Substitutions in a nanobody directed at a bacterial PH domain-containing protein

The starting design was a 124-residue nanobody that sat with its CDR2 and CDR3 loops against the strands and a neighbouring proline-rich loop of its target, a pleckstrin homology (PH) domain-containing protein from Actinocrispum wychmicini. All structures and binding changes were computed, not measured.

Target sequence: MLGDVVLGTILLIVILSRRSYHASGPLVIDADGIRWNTGGHDRGIRWDSVQRVRLTGSGIGARIIVWYQPGITPPKPTRRGPYDSYVLLQPAALFGRGPYQPVNEHVRQALAAFAGDKYTQ

Starting nanobody: QVQLQESGGGLVQTGGSLRLSCKASGRTSSIKNMAWSRQAPGKQREFVASISRSDGLAYYSGSVKGRFTVSRDNAKETVYLQMNDLKPEDSAVYYCAASTKFLLSRDLSEYEYWGRGTQVTVSS

The predicted pose of the binder on its target:
């Protein structure tokens, strides 16, 4: 039972990864980092450029925020978050299914699986 | 099938400034990231700075942070390195590099295309 839940989470991350590869606006969180598409523009960051990462907020307004490693200059335009963080993206906004599609638990599970000690809830 | 050409090198006194340019030509639509490296005589080539073509995310080595700025002009297929407060230890041949890999890297082995370099000499 627990193994099925873990495998289901990994499969959902892989399915999201394939949809993000084949569709505009997808989000991939994997061993290399975070990749997403905004308005047809591919974006991404490697874990070695991230000091800390959080999913903050709730519902459709939840945001992935990051603290960059030293020597990193954030992309422009910059979007600041709390406690000197930067807003990376809003997961719900990337999926073209409407404002109420819940992806936050899948994001938390993917961050827990791949971000290592850079992620705490 | 990407060619990179650096320009803007020269001789400058300590504390001076230079701006390097790197123009990409050929099949540039596949290029995701560009970087600057340098090699002084008798030393290994070292990473200086890199920049994402898509959003301007940039990395700097510790030795140049705060003094050098990498920037891009995608319409001209060009990246720049603005070098301020130059020191004798900045003297090197500066090379431009480009990568088709999606994620921006500080690892020079991730860069497939390389220019011929431009000399920067900082005198005391």
């Amino acid at each position: 039972m627990l193994g099925d839940v873990v495998l289901g989470t990994i499969l959902l991350i892989v399915i999201l990864s394939r949809r993000s590869y084949h569709a505009s606006g997808p989000l991939v969180i994997d061993a290399d980092g975070i990749r997403w598409n905004t308005g047809g523009h591919d974006r991404g960051i490697r874990w070695d450029s991230v000091q800390r990462v959080r999913l903050t907020g709730s519902g459709i307004g939840a945001r992935i925020i990051v603290w960059y490693q030293p020597g990193i200059t954030p992309p422009k335009p910059t979007r600041r978050g709390p406690y000197d963080s930067y807003v990376l993206l809003q997961p719900a906004a990337l999926f073209g299914r409407g404002p109420y599609q819940p992806v936050n638990e899948h994001v938390r599970q993917a961050l827990a699986a791949f971000a290592g000690d850079k992620y705490t809830q | 099938q990407v060619q990179l050409q650096e320009s803007g090198g020269g001789l400058v006194q300590t504390g001076g400034s230079l701006r390097l340019s790197c123009k990409a030509s050929g099949r540039t639509s596949s290029i995701k990231n560009m970087a600057w490296s340098r090699q002084a005589p008798g030393k290994q080539r070292e990473f200086v700075a890199s920049i994402s073509r898509s959003d301007g995310l940039a990395y700097y080595s510790g030795s140049v942070k705060g003094r050098f700025t990498v920037s891009r002009d995608n319409a001209k297929e060009t990246v720049y390195l603005q070098m301020n407060d130059l020191k004798p230890e900045d003297s090197a041949v500066y090379y431009c590099a480009a990568s088709t890999k999606f994620l921006l890297s500080r690892d020079l082995s991730e860069y497939e295309y390389w220019g011929r370099g431009t000399q920067v000499t900082v005198s005391s």

Numbering is sequential along each chain, not by an antibody scheme. In the binder's CDR2, Asp55 formed a salt bridge with target Arg43, while Leu57 and Tyr59 lay against the target loop spanning Gly71 to Lys76. Binder Asp55, Ala58 and framework Tyr60 made main-chain hydrogen bonds to that loop. In CDR3, Phe102 and Leu103 covered the strands around target Arg35 and Gly44, and binder Arg106 paired with target Asp48. Each round modified the running best, initially this design.

In round 1, the binder bearing Asp55→Trp/Tyr59→Thr was predicted to hold the target less well than the starting design. Binder Asp55 had paired with target Arg43 and rested on Pro75, and binder Tyr59 had contacted target Ile72. The variant could not be placed reliably, so its contacts were unknown. Trading a salt bridge for a bulky neutral ring was a plausible cost.

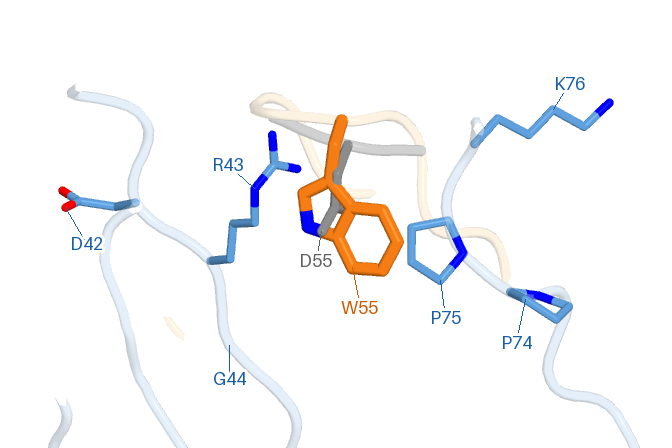
Asp55→Trp overlaid on the earlier pose near target Arg43, Pro75 and Lys76, with the old side chain gray, the new one orange and target residues blue. In every panel, a dashed line is a polar contact in that particular model; some don't hold up in repeat predictions, and the text doesn't count them.

In round 2, the model indicated that Ser54→Gln/Leu57→Trp weakened the interface. Binder Ser54 had hydrogen-bonded to the backbone of target Asp42, and binder Leu57 had lain against target Pro74 and Pro75. No dependable pose emerged. Both replacements were larger, and either may have crowded CDR2 away from the surface.

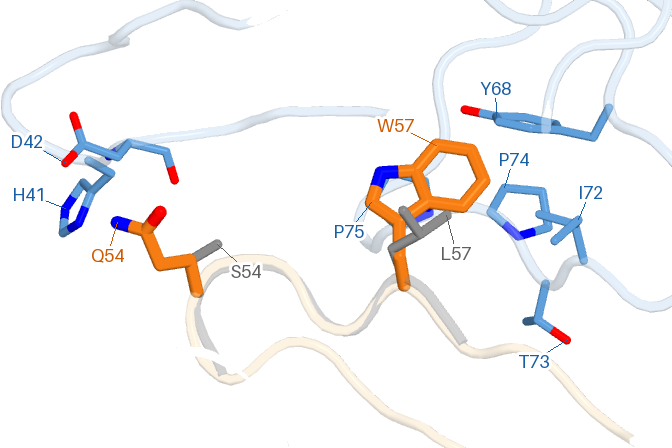
Ser54→Gln and Leu57→Trp overlaid on the earlier pose, with target Asp42, Pro74 and Pro75.

In round 3, Met34→Ser/Tyr59→Asn greatly boosted predicted binding. Binder position 34, in CDR1, had no consistent target contact before or after. Binder Asn59 lay against target Ile72 as the tyrosine had, and binder Arg106 lost a hydrogen bond to the backbone of target Asp48. These contacts did not explain the gain, and neither substitution could be credited alone. Both were carried forward in the new running best.

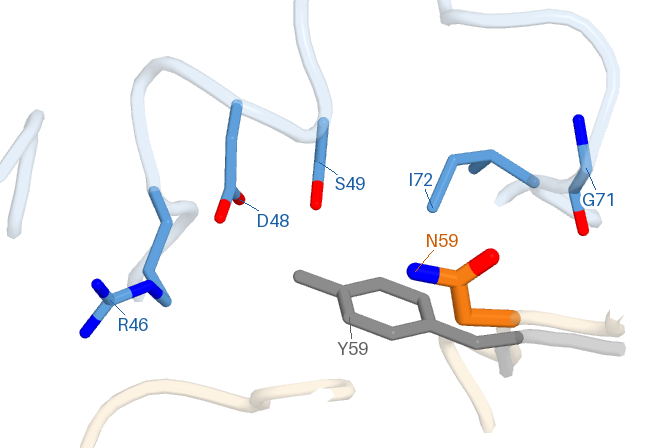
Tyr59→Asn, with target Asp48, Gly71 and Ile72.

In round 4, Phe102→Tyr/Leu103→Phe was flagged for a large drop in computed affinity. Binder Phe102 had covered target Arg35 and Asp42 through Gly44, while binder Leu103 had fitted against target Asp32, Gly44, Ile45 and Arg46. The variant had no clear binding position. An added hydroxyl or a rigid ring in place of leucine may have disrupted this close fit to the strands.

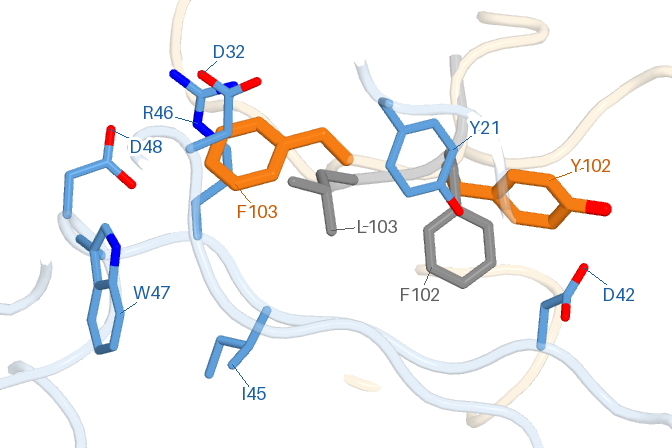
Phe102→Tyr and Leu103→Phe on the earlier pose, with target Asp32, Asp42, Ile45 and Arg46.

Against the running best, the Asp55→Glu/Ser105→Ala variant of round 5 lost heavily on predicted affinity. Its placement was uncertain. Glutamate kept the charge of binder Asp55, but its extra methylene may have misaligned the salt bridge to target Arg43. Binder Ser105 had only grazed target Arg46, although a role in shaping CDR3 could not be excluded.

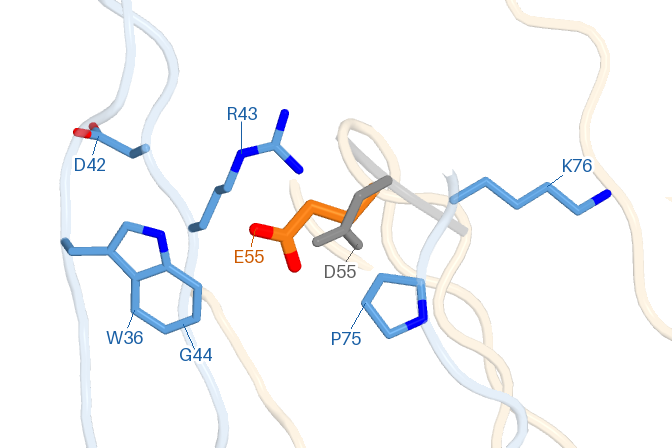
Asp55→Glu on the earlier pose, with target Arg43, Pro75 and Lys76.

In round 6, the binder bearing Ala58→Ser/Phe102→Trp was predicted to stick to the target better than the running best. Binder Ser58 kept the main-chain hydrogen bond to target Thr73. Binder Trp102 still covered target Arg35, Asp42 and Arg43, exchanged contact with Gly44 for Trp36, and added a hydrogen bond to the Arg43 backbone. Elsewhere, binder Lys32 gained a salt bridge to target Asp42, and binder Lys65 a hydrogen bond to the backbone of target Ile72. An indole, offering both a broad face and an NH donor, plausibly suited the exposed strand, though its effect was not isolated. Both substitutions were kept.

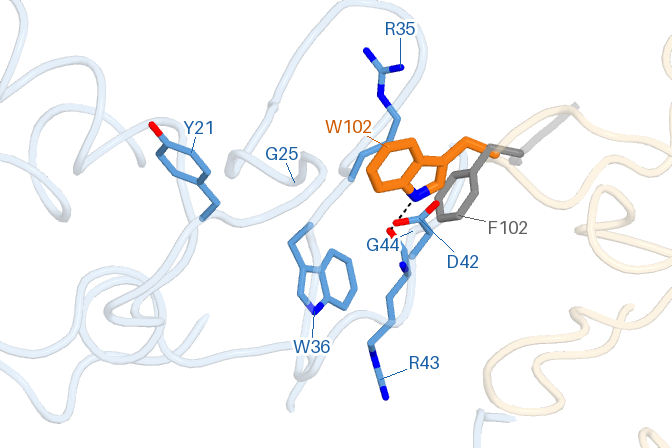
Phe102→Trp, with target Arg35, Trp36, Asp42 and Arg43.

In round 7, the model indicated that Leu57→Glu/Ser58→Gln severely weakened the interface. Binder Leu57 had by then occupied a nonpolar patch formed by target Ile45, Pro74 and Pro75, beside the main-chain bond from binder Ser58 to target Thr73. No reliable complex was obtained. Burying a carboxylate on that patch would probably be costly, and the longer glutamine may have added strain.

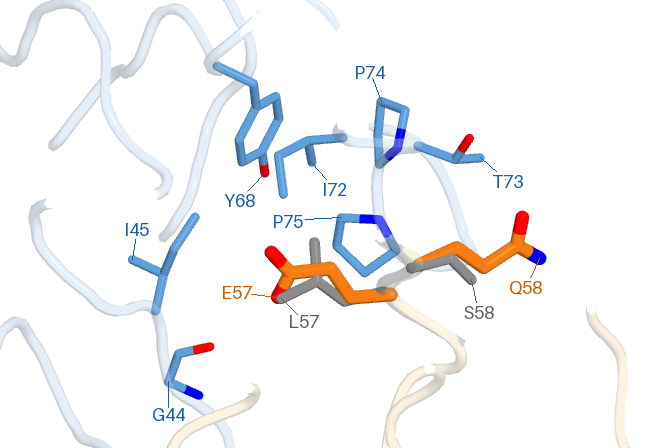
Leu57→Glu and Ser58→Gln on the earlier pose, with target Ile45, Thr73, Pro74 and Pro75.

In round 8, Ser58→Tyr alone sharply reduced predicted binding, and the pose was unresolved. Binder position 58 had bonded to target Thr73 through its main chain, as both alanine and serine. Tyrosine has the same backbone groups, so the result suggested that a large side chain interfered with the close approach this bond required.

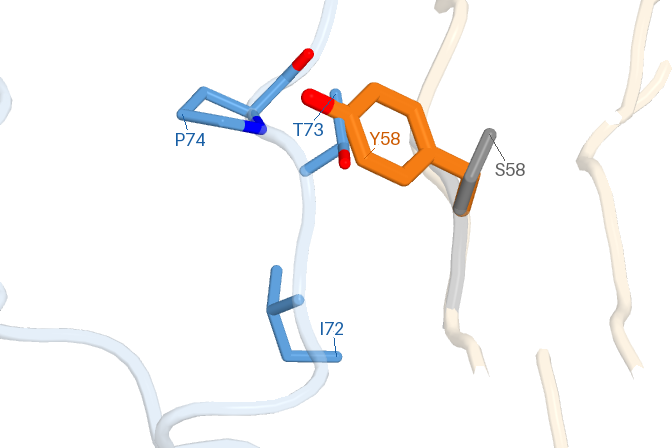
Ser58→Tyr on the earlier pose, with target Ile72, Thr73 and Pro74.

In round 9, Leu103→Phe registered a steep fall in computed affinity. Binder Leu103 had nestled among target Asp32, Arg35, Gly44, Ile45 and Arg46, whereas the variant could not be positioned with confidence. This isolated one substitution from round 4, on a newer background. Hydrophobicity alone was apparently insufficient, and the site seemed to depend on leucine's size and shape.

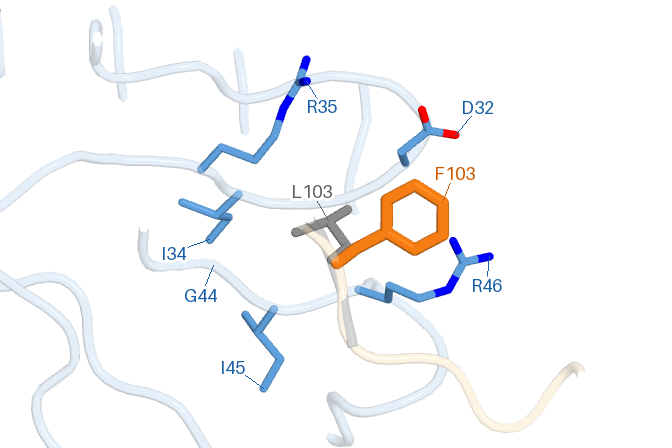
Leu103→Phe on the earlier pose, with target Asp32, Arg35, Ile45 and Arg46.

Against the running best, the Asp55→Glu/Trp102→Arg variant of round 10 lost by a wide margin on modelled affinity. Its contacts could not be assigned. Binder Trp102 had lain over target Arg35 and Arg43, where another arginine might be repelled. The acid paired with target Arg43 was also lengthened, as in round 5, so either change could have been responsible.

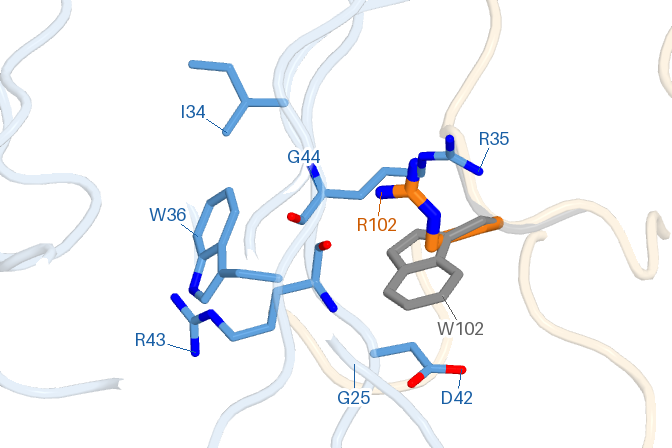
Trp102→Arg on the earlier pose, with target Arg35, Trp36, Asp42 and Arg43.

In round 11, the binder bearing Gly56→Glu/Leu103→Ile was expected to bind far more weakly than the running best. It had no trustworthy pose. Binder Gly56 had skimmed target Thr73 through Pro75, and a side chain there may have hindered the CDR2 turn. At binder position 103, isoleucine branches nearer the backbone than leucine and may have fitted poorly against target Gly44 through Arg46.

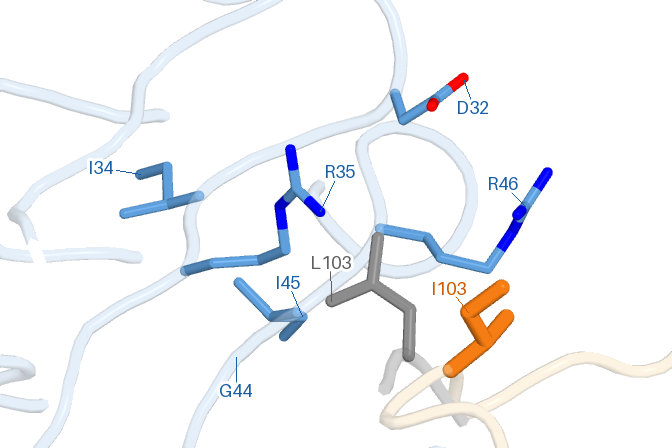
Leu103→Ile on the earlier pose, with target Arg35, Gly44, Ile45 and Arg46.

In round 12, the model indicated that Leu57→Tyr greatly weakened the interface, leaving no well-defined pose. Binder Leu57 had fitted against target Ile45, Pro74 and Pro75, and a longer, rigid phenol was probably too bulky for that space. The loss with tryptophan in round 2 was consistent with this reading.

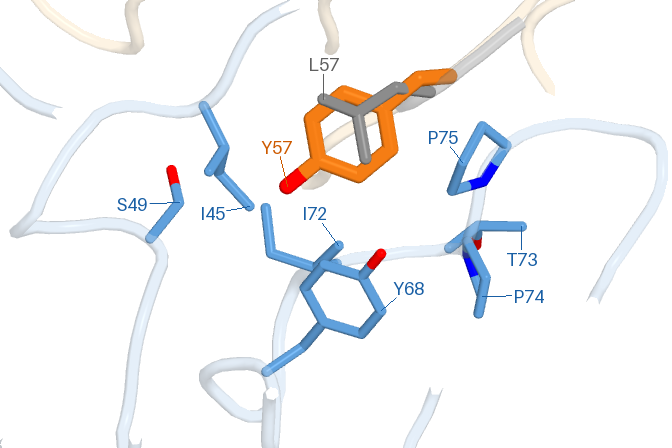
Leu57→Tyr on the earlier pose, with target Ile45, Tyr68, Pro74 and Pro75.

In round 13, Lys32→Arg boosted predicted binding. This CDR1 position of the binder formed a salt bridge with target Asp42 both before and after. Arginine's flat guanidinium group reaches slightly farther and can meet both oxygens of a carboxylate, so it may have improved the geometry of the existing pair. The variant became the running best.

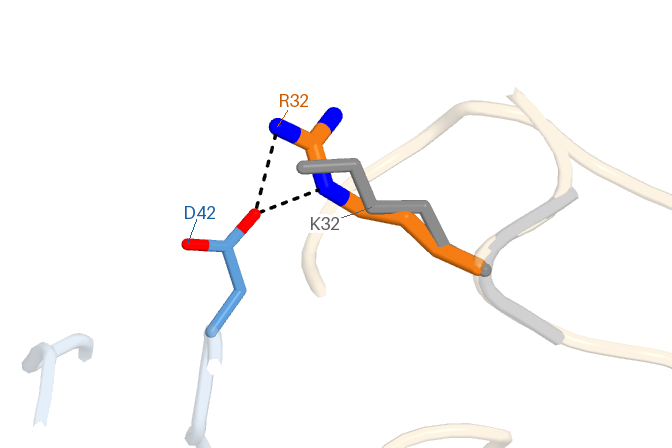
Lys32→Arg, with target Asp42.

In round 14, Gly56→Ala/Ser105→Tyr was flagged for a large decline in computed affinity. Both binder residues had made only glancing contact, Gly56 with target Thr73 through Pro75 and Ser105 with target Arg46. With no reliable pose for the variant, the contacts explained little. Lost glycine flexibility or crowding by the tyrosine were possible causes.

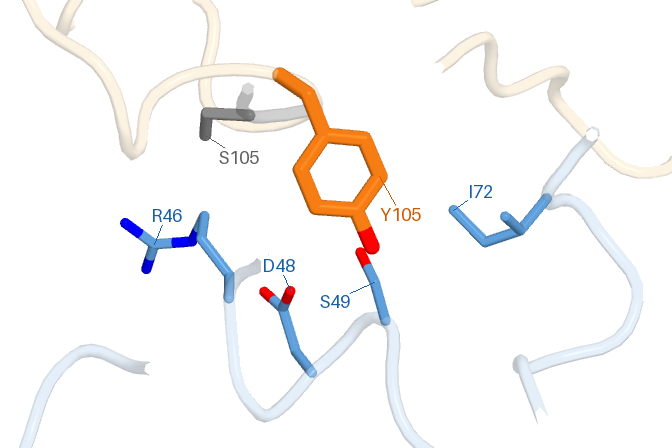
Ser105→Tyr on the earlier pose, with target Arg46, Asp48, Ser49 and Ile72.

Against the running best, the Leu57→Ile/Asn59→Ser variant of round 15 lost on predicted affinity. Binder Ile57 kept target Pro75 and reached Ile72, but gave up Ile45 and Pro74. Binder Ser59 merely brushed target Gly71 and Ile72, whereas asparagine had rested against the latter, and binder Lys65 lost its hydrogen bond to the target Ile72 backbone. Together, these conservative changes appeared to loosen the fit along the target loop.

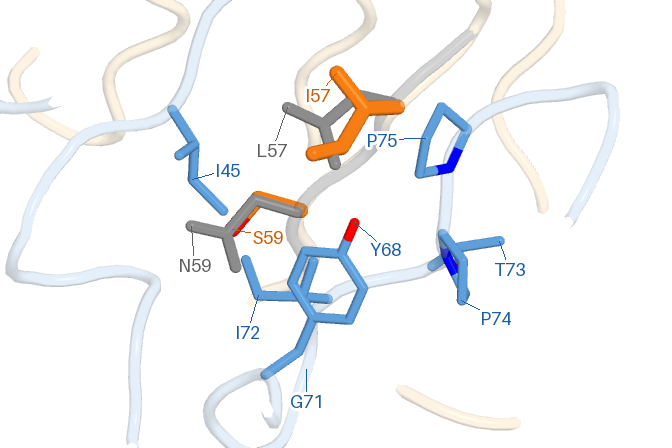
Leu57→Ile and Asn59→Ser, with target Ile45, Gly71, Ile72, Pro74 and Pro75.

In round 16, the binder bearing Asp55→Gln/Leu104→Lys was predicted to hold the target far less well than the running best. Its binding mode was undetermined. Neutral glutamine could not reproduce the salt bridge from binder Asp55 to target Arg43. Binder Leu104 had lightly touched target Arg46, so lysine may also have brought like charges together.

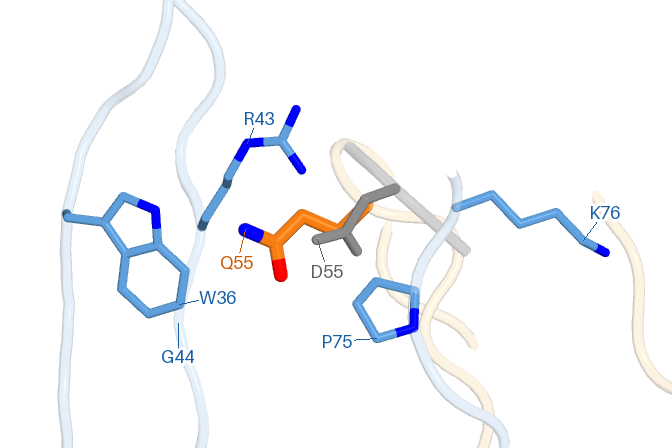
Asp55→Gln on the earlier pose, with target Arg43, Pro75 and Lys76.

In round 17, the model indicated that Leu57→Ser/Leu104→Glu strongly weakened the interface, and gave no convincing placement. A small polar serine would probably leave target Ile45, Pro74 and Pro75 poorly covered. Glutamate at binder position 104 might in principle have attracted target Arg46, but any such benefit did not rescue the pair.

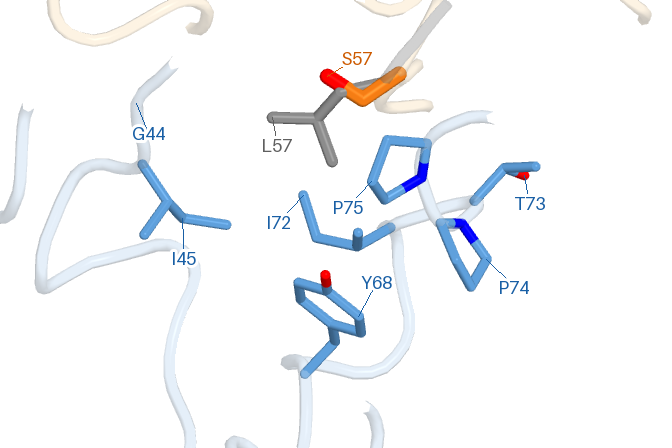
Leu57→Ser on the earlier pose, with target Ile45, Pro74 and Pro75.

In round 18, Leu57→Asp/Ser105→Lys greatly reduced predicted binding, again without a dependable pose. Aspartate would put a charge on the nonpolar patch that binder Leu57 had covered, much as glutamate would in round 7. Lysine may also have been repelled by target Arg46, which binder Ser105 had just reached.

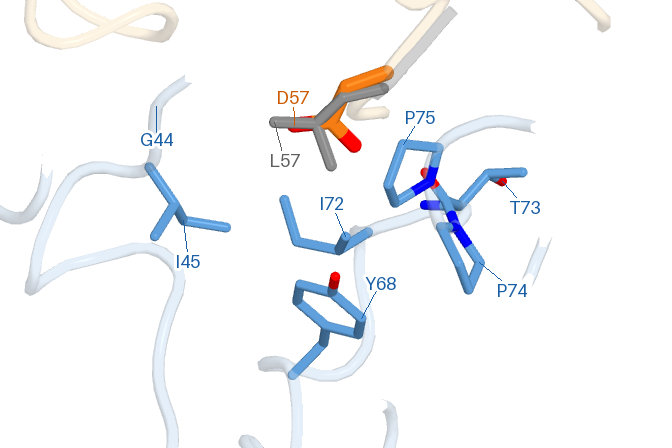
Leu57→Asp on the earlier pose, with target Ile45, Tyr68, Pro74 and Pro75.

The best design overall was that of round 13, carrying Lys32→Arg/Met34→Ser/Ala58→Ser/Tyr59→Asn/Phe102→Trp. It was predicted to bind far better than the starting design, and its interface was modelled with confidence.

Final nanobody: QVQLQESGGGLVQTGGSLRLSCKASGRTSSIRNSAWSRQAPGKQREFVASISRSDGLSNYSGSVKGRFTVSRDNAKETVYLQMNDLKPEDSAVYYCAASTKWLLSRDLSEYEYWGRGTQVTVSS

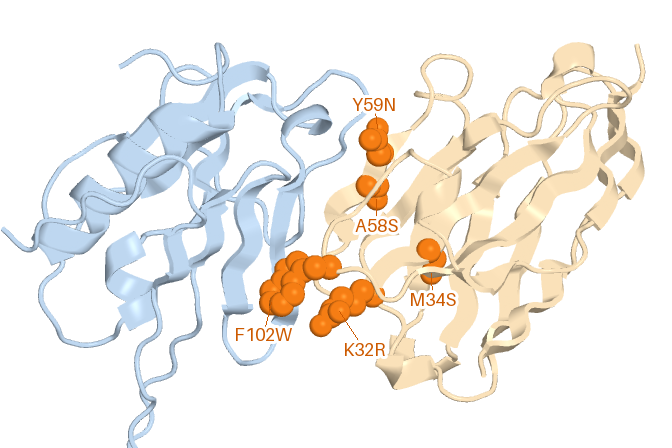
The whole final complex, with the target pale blue, the binder pale orange and side chains that differ from the start as orange spheres.

On the target's strands, the predictions favored charge pairing beside closely fitted hydrophobic side chains. Binder Arg32 paired with target Asp42 and was preferred to lysine, binder Ser54 bonded to the backbone of that same aspartate, and binder Asp55 paired with target Arg43. Binder Trp102 covered target Arg35 and Asp42 while bonding to the Arg43 backbone, and binder Leu103 filled the adjoining site. Along the target loop, the predictions favored a binder with leucine at 57, a small residue at 58, and framework Tyr60 and Lys65 hydrogen-bonding to target Gly71 through Thr73. Binder Ser34 with Asn59, and Ser58 with Trp102, were supported only as pairs.

The clearest features to avoid were tyrosine at binder position 57 or 58 and phenylalanine at 103, each of which alone caused a large predicted loss. Paired substitutions argued, less directly, against polar or charged residues at binder position 57, against replacing binder Asp55 or Gly56, and against adding positive charge to CDR3 opposite target Arg35, Arg43 and Arg46.